User: An aspartate at the end of a helix marks this site on the transposase IS110-like N-terminal domain-containing protein from Bacteroidota. The binder is an antibody Fv, with its heavy chain (HC) and light chain (LC) each numbered sequentially.

Target: MRTVSGLDVHKDSIFMCILDEQGKKREEKFGVTTREIKRLSSVMHTHYVREVCMESTGIYWIPIWRLLENDFALLLVNPQFLKQLPGRKSDVS

Starting binder: VH: EVKLQESGPSLVKPSQTLSLTCSVTGDSLTDKAWSWIRQFPGNRLEYMGFVNRFDYSYYNPSLKSRISITRDTSKNQYYLDLNSVTTEDTAVYYCANASFEYWGQGTTVTVSS VL: DIELTQSPATLSVTPGNSVSISCRASQSFSTEAQSKLLFWYQQKSHESPRLLIKYLSTLESGIPSRFSGSGSGTDFTLSINSVETEDLAVYFCQQQVQPPRTFGGGTKLEIK

Predicted starting complex, target first:
Amino acid sequence: MRTVSGLDVHKDSIFMCILDEQGKKREEKFGVTTREIKRLSSVMHTHYVREVCMESTGIYWIPIWRLLENDFALLLVNPQFLKQLPGRKSDVS
Amino acid sequence: EVKLQESGPSLVKPSQTLSLTCSVTGDSLTDKAWSWIRQFPGNRLEYMGFVNRFDYSYYNPSLKSRISITRDTSKNQYYLDLNSVTTEDTAVYYCANASFEYWGQGTTVTVSS
Amino acid sequence: DIELTQSPATLSVTPGNSVSISCRASQSFSTEAQSKLLFWYQQKSHESPRLLIKYLSTLESGIPSRFSGSGSGTDFTLSINSVETEDLAVYFCQQQVQPPRTFGGGTKLEIK
């Protein structure tokens, strides 16, 4: 089963999109505190996410990466790469 | 001090299942992910996968149909099962934490008739 | 999979001299963030690998300051300033940009 998640990491927020094999989307915004990142992890786990694509500029991603690497296989992507993919996800919405 | 220790057979016959145990002391398995890595003759290292705090596992696609990584938090142990081994699975097998900061000593497994 | 190619395969050096070990990625780590997901390990004879440098250039606790890491894109370097006899080991790079995590083939540092 291949449900994937994309995370768009900003200074004070994380925008999550989960996309299942049928193309059904779930989107949600999270804060960047440890409690919020653990909540993000639990939501992704509940939706059977195993692989997570993360996108960020700057250094804001590192603390989130360190917490999530214990739960998921992580991919750090070039933001322009994600916007060029067909099939869609909205990292910013 | 976190310490990881591999145990299991040193010799396995082709077509059998290789089963290894990693015993962890100085830390709890419960809220973290724990990994297996192997090193072939000639030094090449291969990341095999992890089991996470939700008891879900990620496996290297090269091993996906043959590998299982599981854990038993009551014993503070996690396990590697590798099915249908061949001589190409001869390697030193390491357990390690998710950030590869802590490694076991490694256990040599030879696959031979 | 991202393949990491290390060069040279073997390096022989007199103590006190400096060396550099190259790691080249098969795909560009095209952002500064991606380039930070390059790690270095040291493995001495009969030992397990030891984390040396994390996130491109951050020394792991207890690692001497003569070790440093740098690079971006496809080209990464481990530098050892004033090599000591205890540095005899095989050195590996490793990437975490994209699963599965992969290691370079190793560079053996020999001390003369």
């Amino acid at each position: 089963m291949r449900t994937v998640s994309g995370l768009d990491v900003h200074k004070d927020s994380i925008f999550m999109c989960i996309l299942d094999e049928q193309g059904k989307k779930r989107e949600e915004k999270f804060g960047v505190t440890t409690r919020e990142i653990k909540r993000l992890s639990s939501v992704m786990h509940t939706h059977y996410v195993r692989e997570v694509c993360m996108e960020s500029t700057g250094i804001y991603w590192i603390p989130i990466w360190r917490l999530l690497e214990n739960d998921f296989a992580l991919l750090l992507v070039n933001p322009q790469f994600l916007k060029q993919l067909p099939g869609r996800k909205s990292d910013v919405s | 001090e976190v310490k990881l220790q591999e145990s299991g057979p040193s010799l396995v016959k082709p077509s059998q299942t290789l089963s290894l145990t990693c015993s962890v002391t100085g830390d709890s398995l419960t809220d973290k992910a724990w990994s297996w890595i192997r090193q072939f003759p000639g030094n090449r290292l291969e990341y095999m996968g992890f089991v996470n705090r939700f008891d879900y596992s990620y496996y290297n696609p090269s091993l996906k149909s043959r590998i299982s990584i599981t854990r038993d938090t009551s014993k503070n142990q996690y396990y590697l099962d590798l099915n249908s081994v061949t001589t190409e699975d001869t390697a030193v097998y390491y357990c390690a934490n998710a950030s590869f900061e802590y490694w076991g000593q490694g256990t040599t497994v030879t696959v031979s008739s | 999979d991202i393949e990491l190619t290390q060069s040279p395969a073997t390096l022989s050096v007199t103590p006190g001299n400096s060396v550099s070990i190259s790691c080249r990625a098969s795909q560009s780590f095209s952002t500064e963030a991606q380039s930070k997901l390059l790690f270095w390990y040291q493995q001495k004879s009969h030992e397990s690998p030891r984390l040396l440098i994390k996130y491109l250039s951050t020394l792991e606790s207890g690692i001497p300051s003569r070790f440093s890491g740098s690079g971006s894109g496809t080209d990464f370097t481990l530098s050892i300033n004033s090599v000591e006899t205890e540095d005899l080991a095989v050195y590996f790079c490793q990437q975490q940009v994209q699963p599965p995590r992969t290691f370079g083939g190793g560079t053996k540092l020999e001390i003369k």

How do they meet?

Reply: That aspartate, target D71, lies against HC N52, R53 and F54, while the LC covers target W61, W65 and the strand around L76. All structures and outcomes here are computed predictions, not laboratory measurements. Each variant is built on and compared with the incumbent, the best design so far.

User: Does LC Q34→R strengthen binding?

Reply: Yes, it is predicted to, and this variant becomes the incumbent. Like glutamine, arginine packs on target L76 and hydrogen-bonds to its backbone. A few contacts elsewhere disappear, so the contacts don't explain the gain.

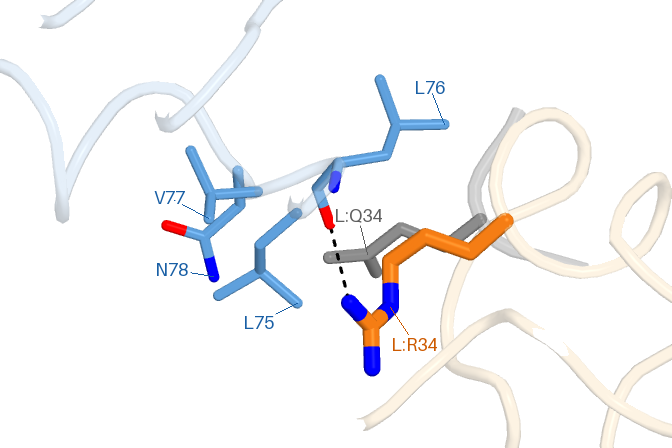
LC Q34→R near target L76, with the old side chain gray, the new one orange and target residues blue. In every panel, a dashed line is a polar contact in that particular model; some don't hold up in repeat predictions, and the text doesn't count them.

User: Does HC F54→D/LC L37→A make the binder stick better?

Reply: No, predicted binding is far worse. In the incumbent, HC F54 rests on target H45 and D71, and LC L37 on W61, W65 and L76. The variant has no reliable pose. Placing a negative charge beside D71 or shrinking the leucine could each be responsible.

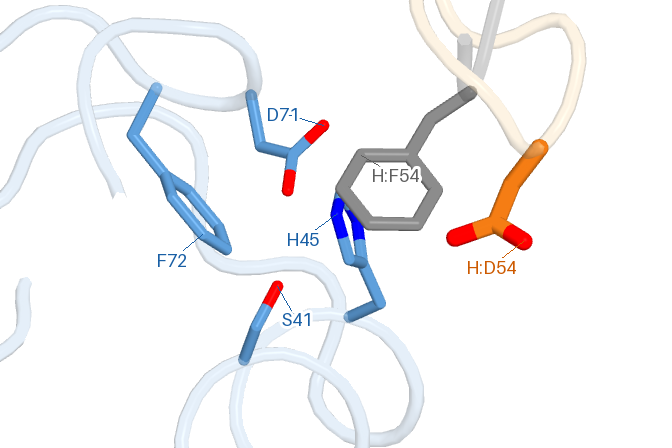
HC F54→D with target H45 and D71.

User: What happens to binding with HC A33→R?

Reply: It is expected to go down. Arginine keeps alanine's contact with target N70, adds a salt bridge to E69 and hydrogen-bonds to the E69 and F72 backbones. However, HC Y58 leaves target A73, so the extra bulk may disturb the neighboring fit.

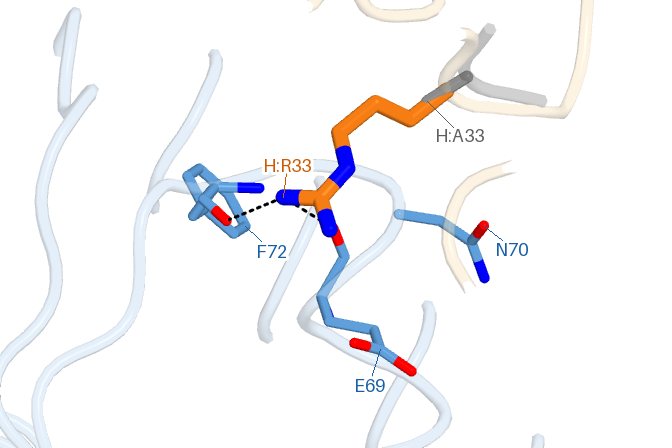
HC A33→R with target E69, N70 and F72.

User: If built, would HC R53→I/LC Y55→K beat the incumbent?

Reply: Probably not; it is predicted to fall far short. HC R53 normally forms a salt bridge with target D71 and a hydrogen bond with S41, while LC Y55 lies against W65 and R66. No dependable pose emerges. Isoleucine cannot make those polar bonds and lysine may repel R66, but their effects can't be separated.

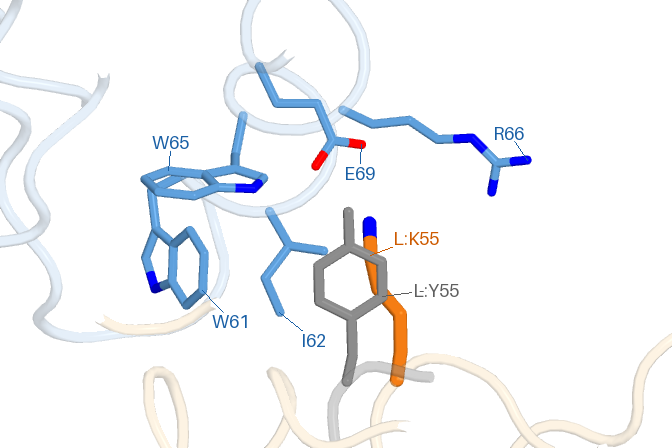
LC Y55→K with target W65 and R66.

User: Would binding be better or worse after HC F54→P?

Reply: Much worse, as modelled, with no convincing placement on the target. Proline removes the ring covering target H45 and D71 and constrains the backbone, so lost packing or a distorted loop may be the cause.

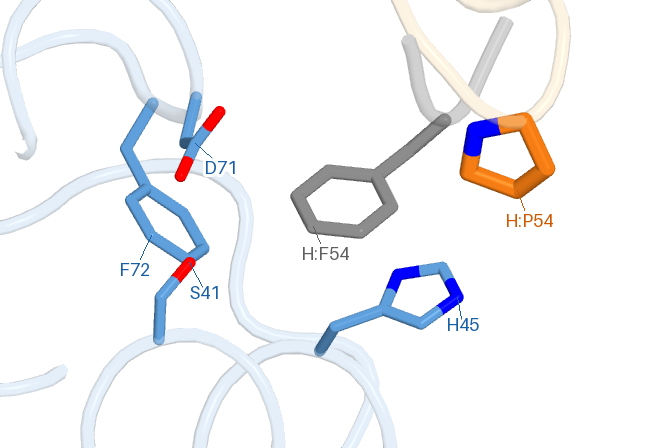
HC F54→P laid onto the earlier design's pose, with target H45 and D71.

User: What's HC F50→L/LC R34→V likely to do?

Reply: Next to nothing, by prediction, so the incumbent stays. HC F50 only grazes the target, whereas leucine packs on its N70. LC V34 still touches target L76 but loses the backbone hydrogen bond. That bond may be dispensable, or the edits may offset each other.

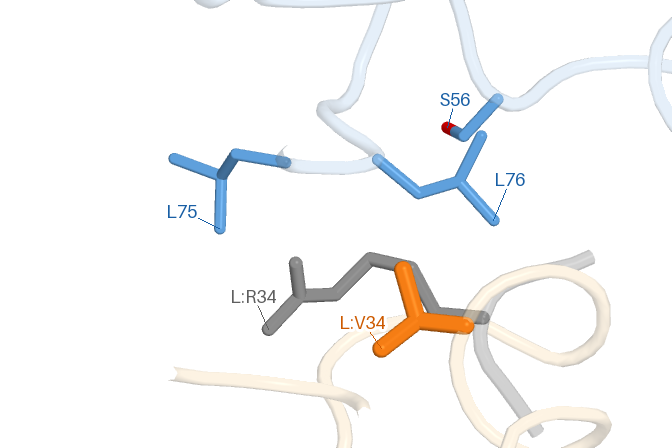
LC R34→V with target L75 and L76.

User: Does HC Y56→P strengthen binding?

Reply: No, modelled binding gets weaker. Tyrosine's packing on target R50 gives way to a hydrogen bond from the binder's backbone. LC R101 gains a salt bridge with target E69, but that apparently doesn't offset the missing ring or stiffer loop.

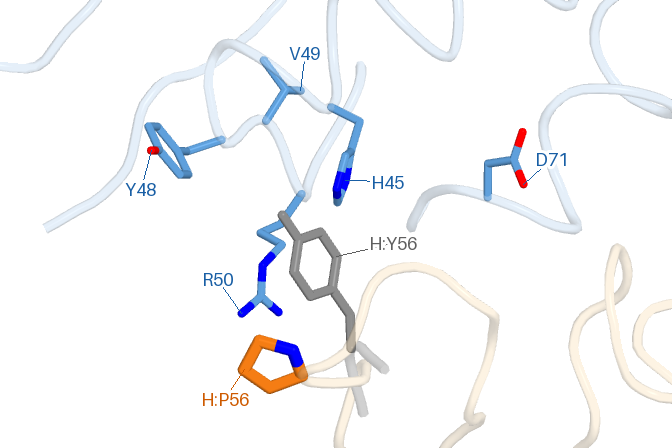
HC Y56→P with target H45 and R50.

User: Would HC R53→Y help the binder stick?

Reply: No, it makes predicted binding far worse. Tyrosine hydrogen-bonds to target S41 and D71, yet the salt bridge is gone. HC F54 also slips off target D71, and HC Y58 off A73. Neutral hydrogen bonds seem a poor substitute for the charge pair.

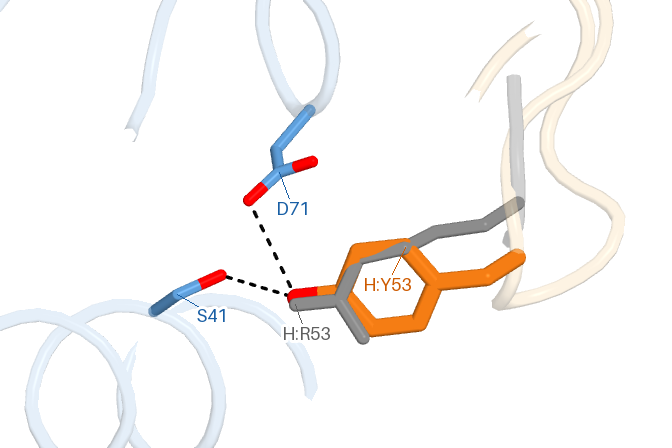
HC R53→Y with target S41 and D71.

User: What happens in the HC F54→Y/HC A98→Q variant?

Reply: Binding is expected to stay put, and neither edit is kept. Tyrosine preserves the packing on target H45 and D71 and adds a hydrogen bond to S41. Glutamine reaches the backbone of target E69, where alanine only brushes N70. The extra bonds may merely repay the cost of displacing water.

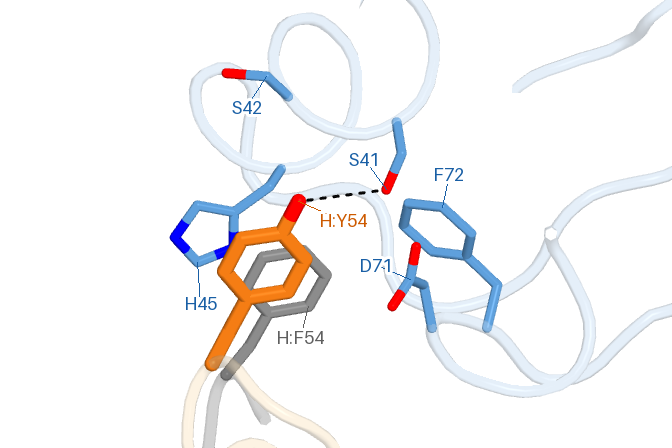
HC F54→Y with target S41, H45 and D71.

User: Would HC W34→I/LC Q98→Y outdo the incumbent?

Reply: Yes, it is predicted to, and both edits carry forward. HC position 34 makes no lasting target contact before or after, and LC position 98 only skims target L75 either way. New packing appears elsewhere: HC Y58 on target R50, LC K36 on I59 and LC Y55 on W61. The benefit may be indirect, and neither edit can be singled out.

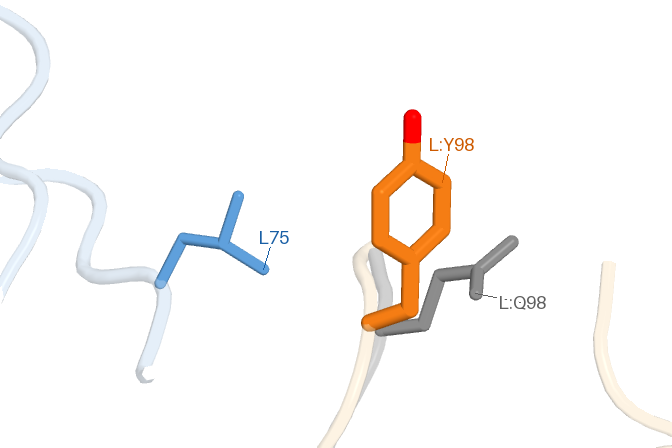
LC Q98→Y with target L75.

User: Is binding better or worse after HC Y58→H/HC A98→T?

Reply: Neither; it is modelled as similar, so the incumbent holds. Histidine keeps tyrosine's packing on target R50 and A73, but loses F72 and the hydrogen bond to R50's backbone. Threonine touches target N70, where alanine also touches E69. New contacts, including LC R101 pairing with target E69, may compensate.

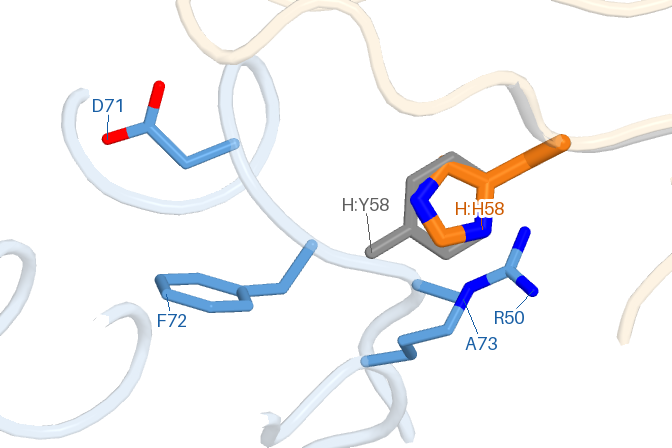
HC Y58→H with target R50, F72 and A73.

User: What's HC Y56→H likely to do?

Reply: Little to predicted binding, and it isn't adopted. Histidine packs on target R50 as tyrosine does and adds a hydrogen bond. Given proline's result, a flat ring seems to be what suits this spot.

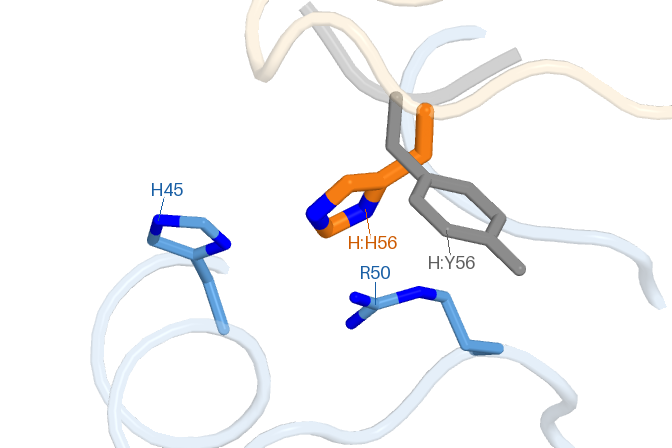
HC Y56→H with target H45 and R50.

User: Does HC R53→L strengthen binding?

Reply: No, computed binding is far weaker, and the pose becomes uncertain. Leucine can neither pair with target D71 nor hydrogen-bond to S41. Since tyrosine reaches S41 and still fares badly, the charge looks like the more important loss.

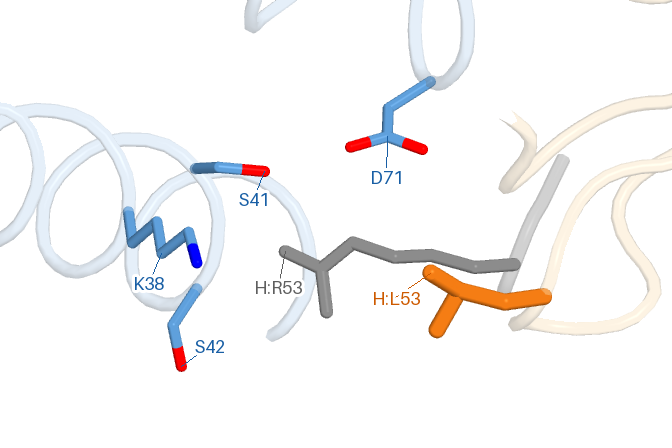
HC R53→L with target S41 and D71.

User: Does HC Y58→R make it stick better?

Reply: No, predicted binding is much worse. Arginine retains target A73 but loses R50 and F72, and HC N52 stops packing on target D71. Histidine keeps a ring against target R50, whereas arginine brings a like charge, which may explain the difference.

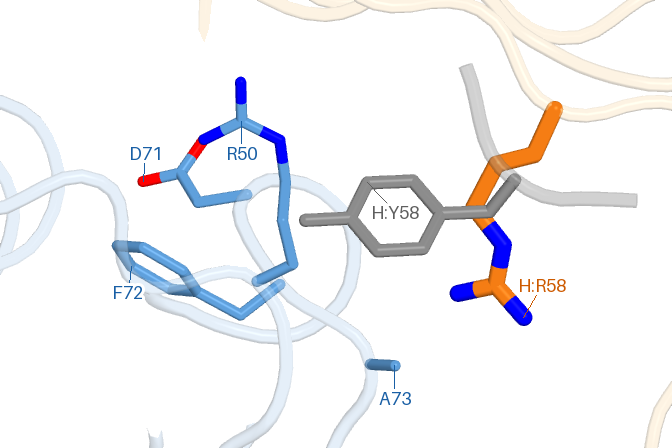
HC Y58→R with target R50, F72 and A73.

User: What happens with HC R53→K/LC L37→H?

Reply: Binding is expected to drop sharply, and no trustworthy pose is found. Lysine keeps the charge but lacks arginine's reach and forked tip for meeting target D71 and S41. Histidine replaces a nonpolar contact with target W61, W65 and L76. Either could be at fault, so lysine alone remains untested.

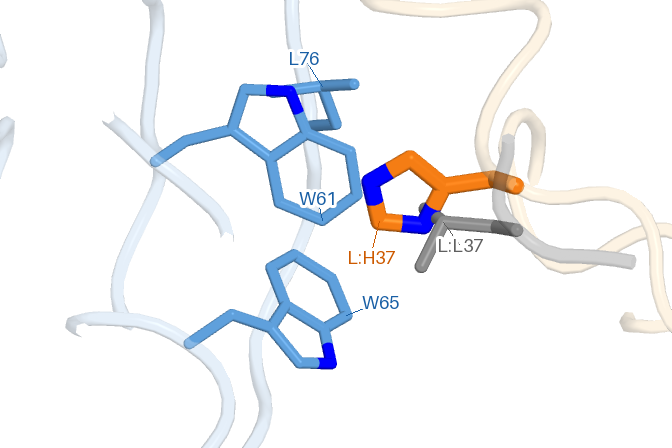
LC L37→H with target W61, W65 and L76.

User: Would HC N52→T/LC Y55→F beat the incumbent?

Reply: Yes, it is predicted to, and it takes over. Threonine keeps asparagine's packing on target D71 and the hydrogen bond to its backbone, and adds F72. Phenylalanine holds target W61, I62 and W65, as tyrosine does, and adds R66. HC R53 also gains a backbone hydrogen bond with target N70, though HC Y58 and A98 each lose a contact. Both new side chains are less polar, which may suit these surfaces, but their contributions aren't isolated.

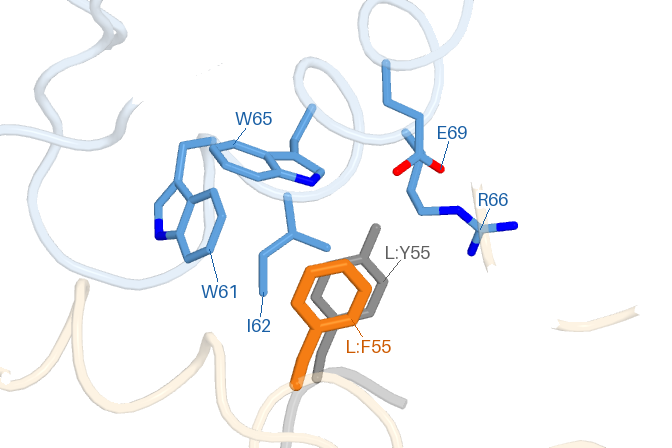
LC Y55→F with target W61, I62, W65 and R66.

User: Which design is best overall?

Reply: That one, combining HC W34→I/N52→T with LC Q34→R/Y55→F/Q98→Y. It is predicted to bind far better than the start, with a confidently modelled interface.

Its sequence: VH: EVKLQESGPSLVKPSQTLSLTCSVTGDSLTDKAISWIRQFPGNRLEYMGFVTRFDYSYYNPSLKSRISITRDTSKNQYYLDLNSVTTEDTAVYYCANASFEYWGQGTTVTVSS VL: DIELTQSPATLSVTPGNSVSISCRASQSFSTEARSKLLFWYQQKSHESPRLLIKFLSTLESGIPSRFSGSGSGTDFTLSINSVETEDLAVYFCQQQVYPPRTFGGGTKLEIK

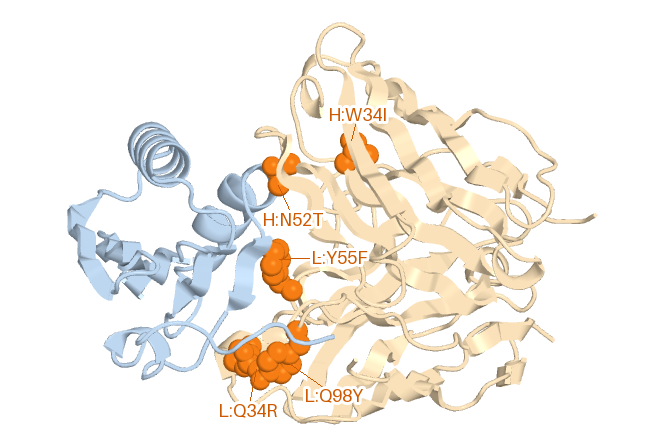
The final complex, with the target pale blue, the binder pale orange and side chains that differ from the start as orange spheres.

User: What does this target want from a binder?

Reply: The predictions most clearly favor arginine at HC 53, paired with target D71. Around it, they favor aromatic rings at HC 54 against target H45, and at HC 56 and 58 against target R50. A small side chain suits HC 33, and the best design has threonine at HC 52, bonded to target D71's backbone.

On the LC, they favor arginine over glutamine at 34, beside target L76. Leucine at 37 and phenylalanine at 55 cover the hydrophobic patch around target W61 and W65, though those positions are only tested in paired edits.

They argue against neutral replacements at HC 53, proline at HC 54 or 56, and arginine at HC 33 or 58. Extra hydrogen bonds alone are no reason to expect tighter binding.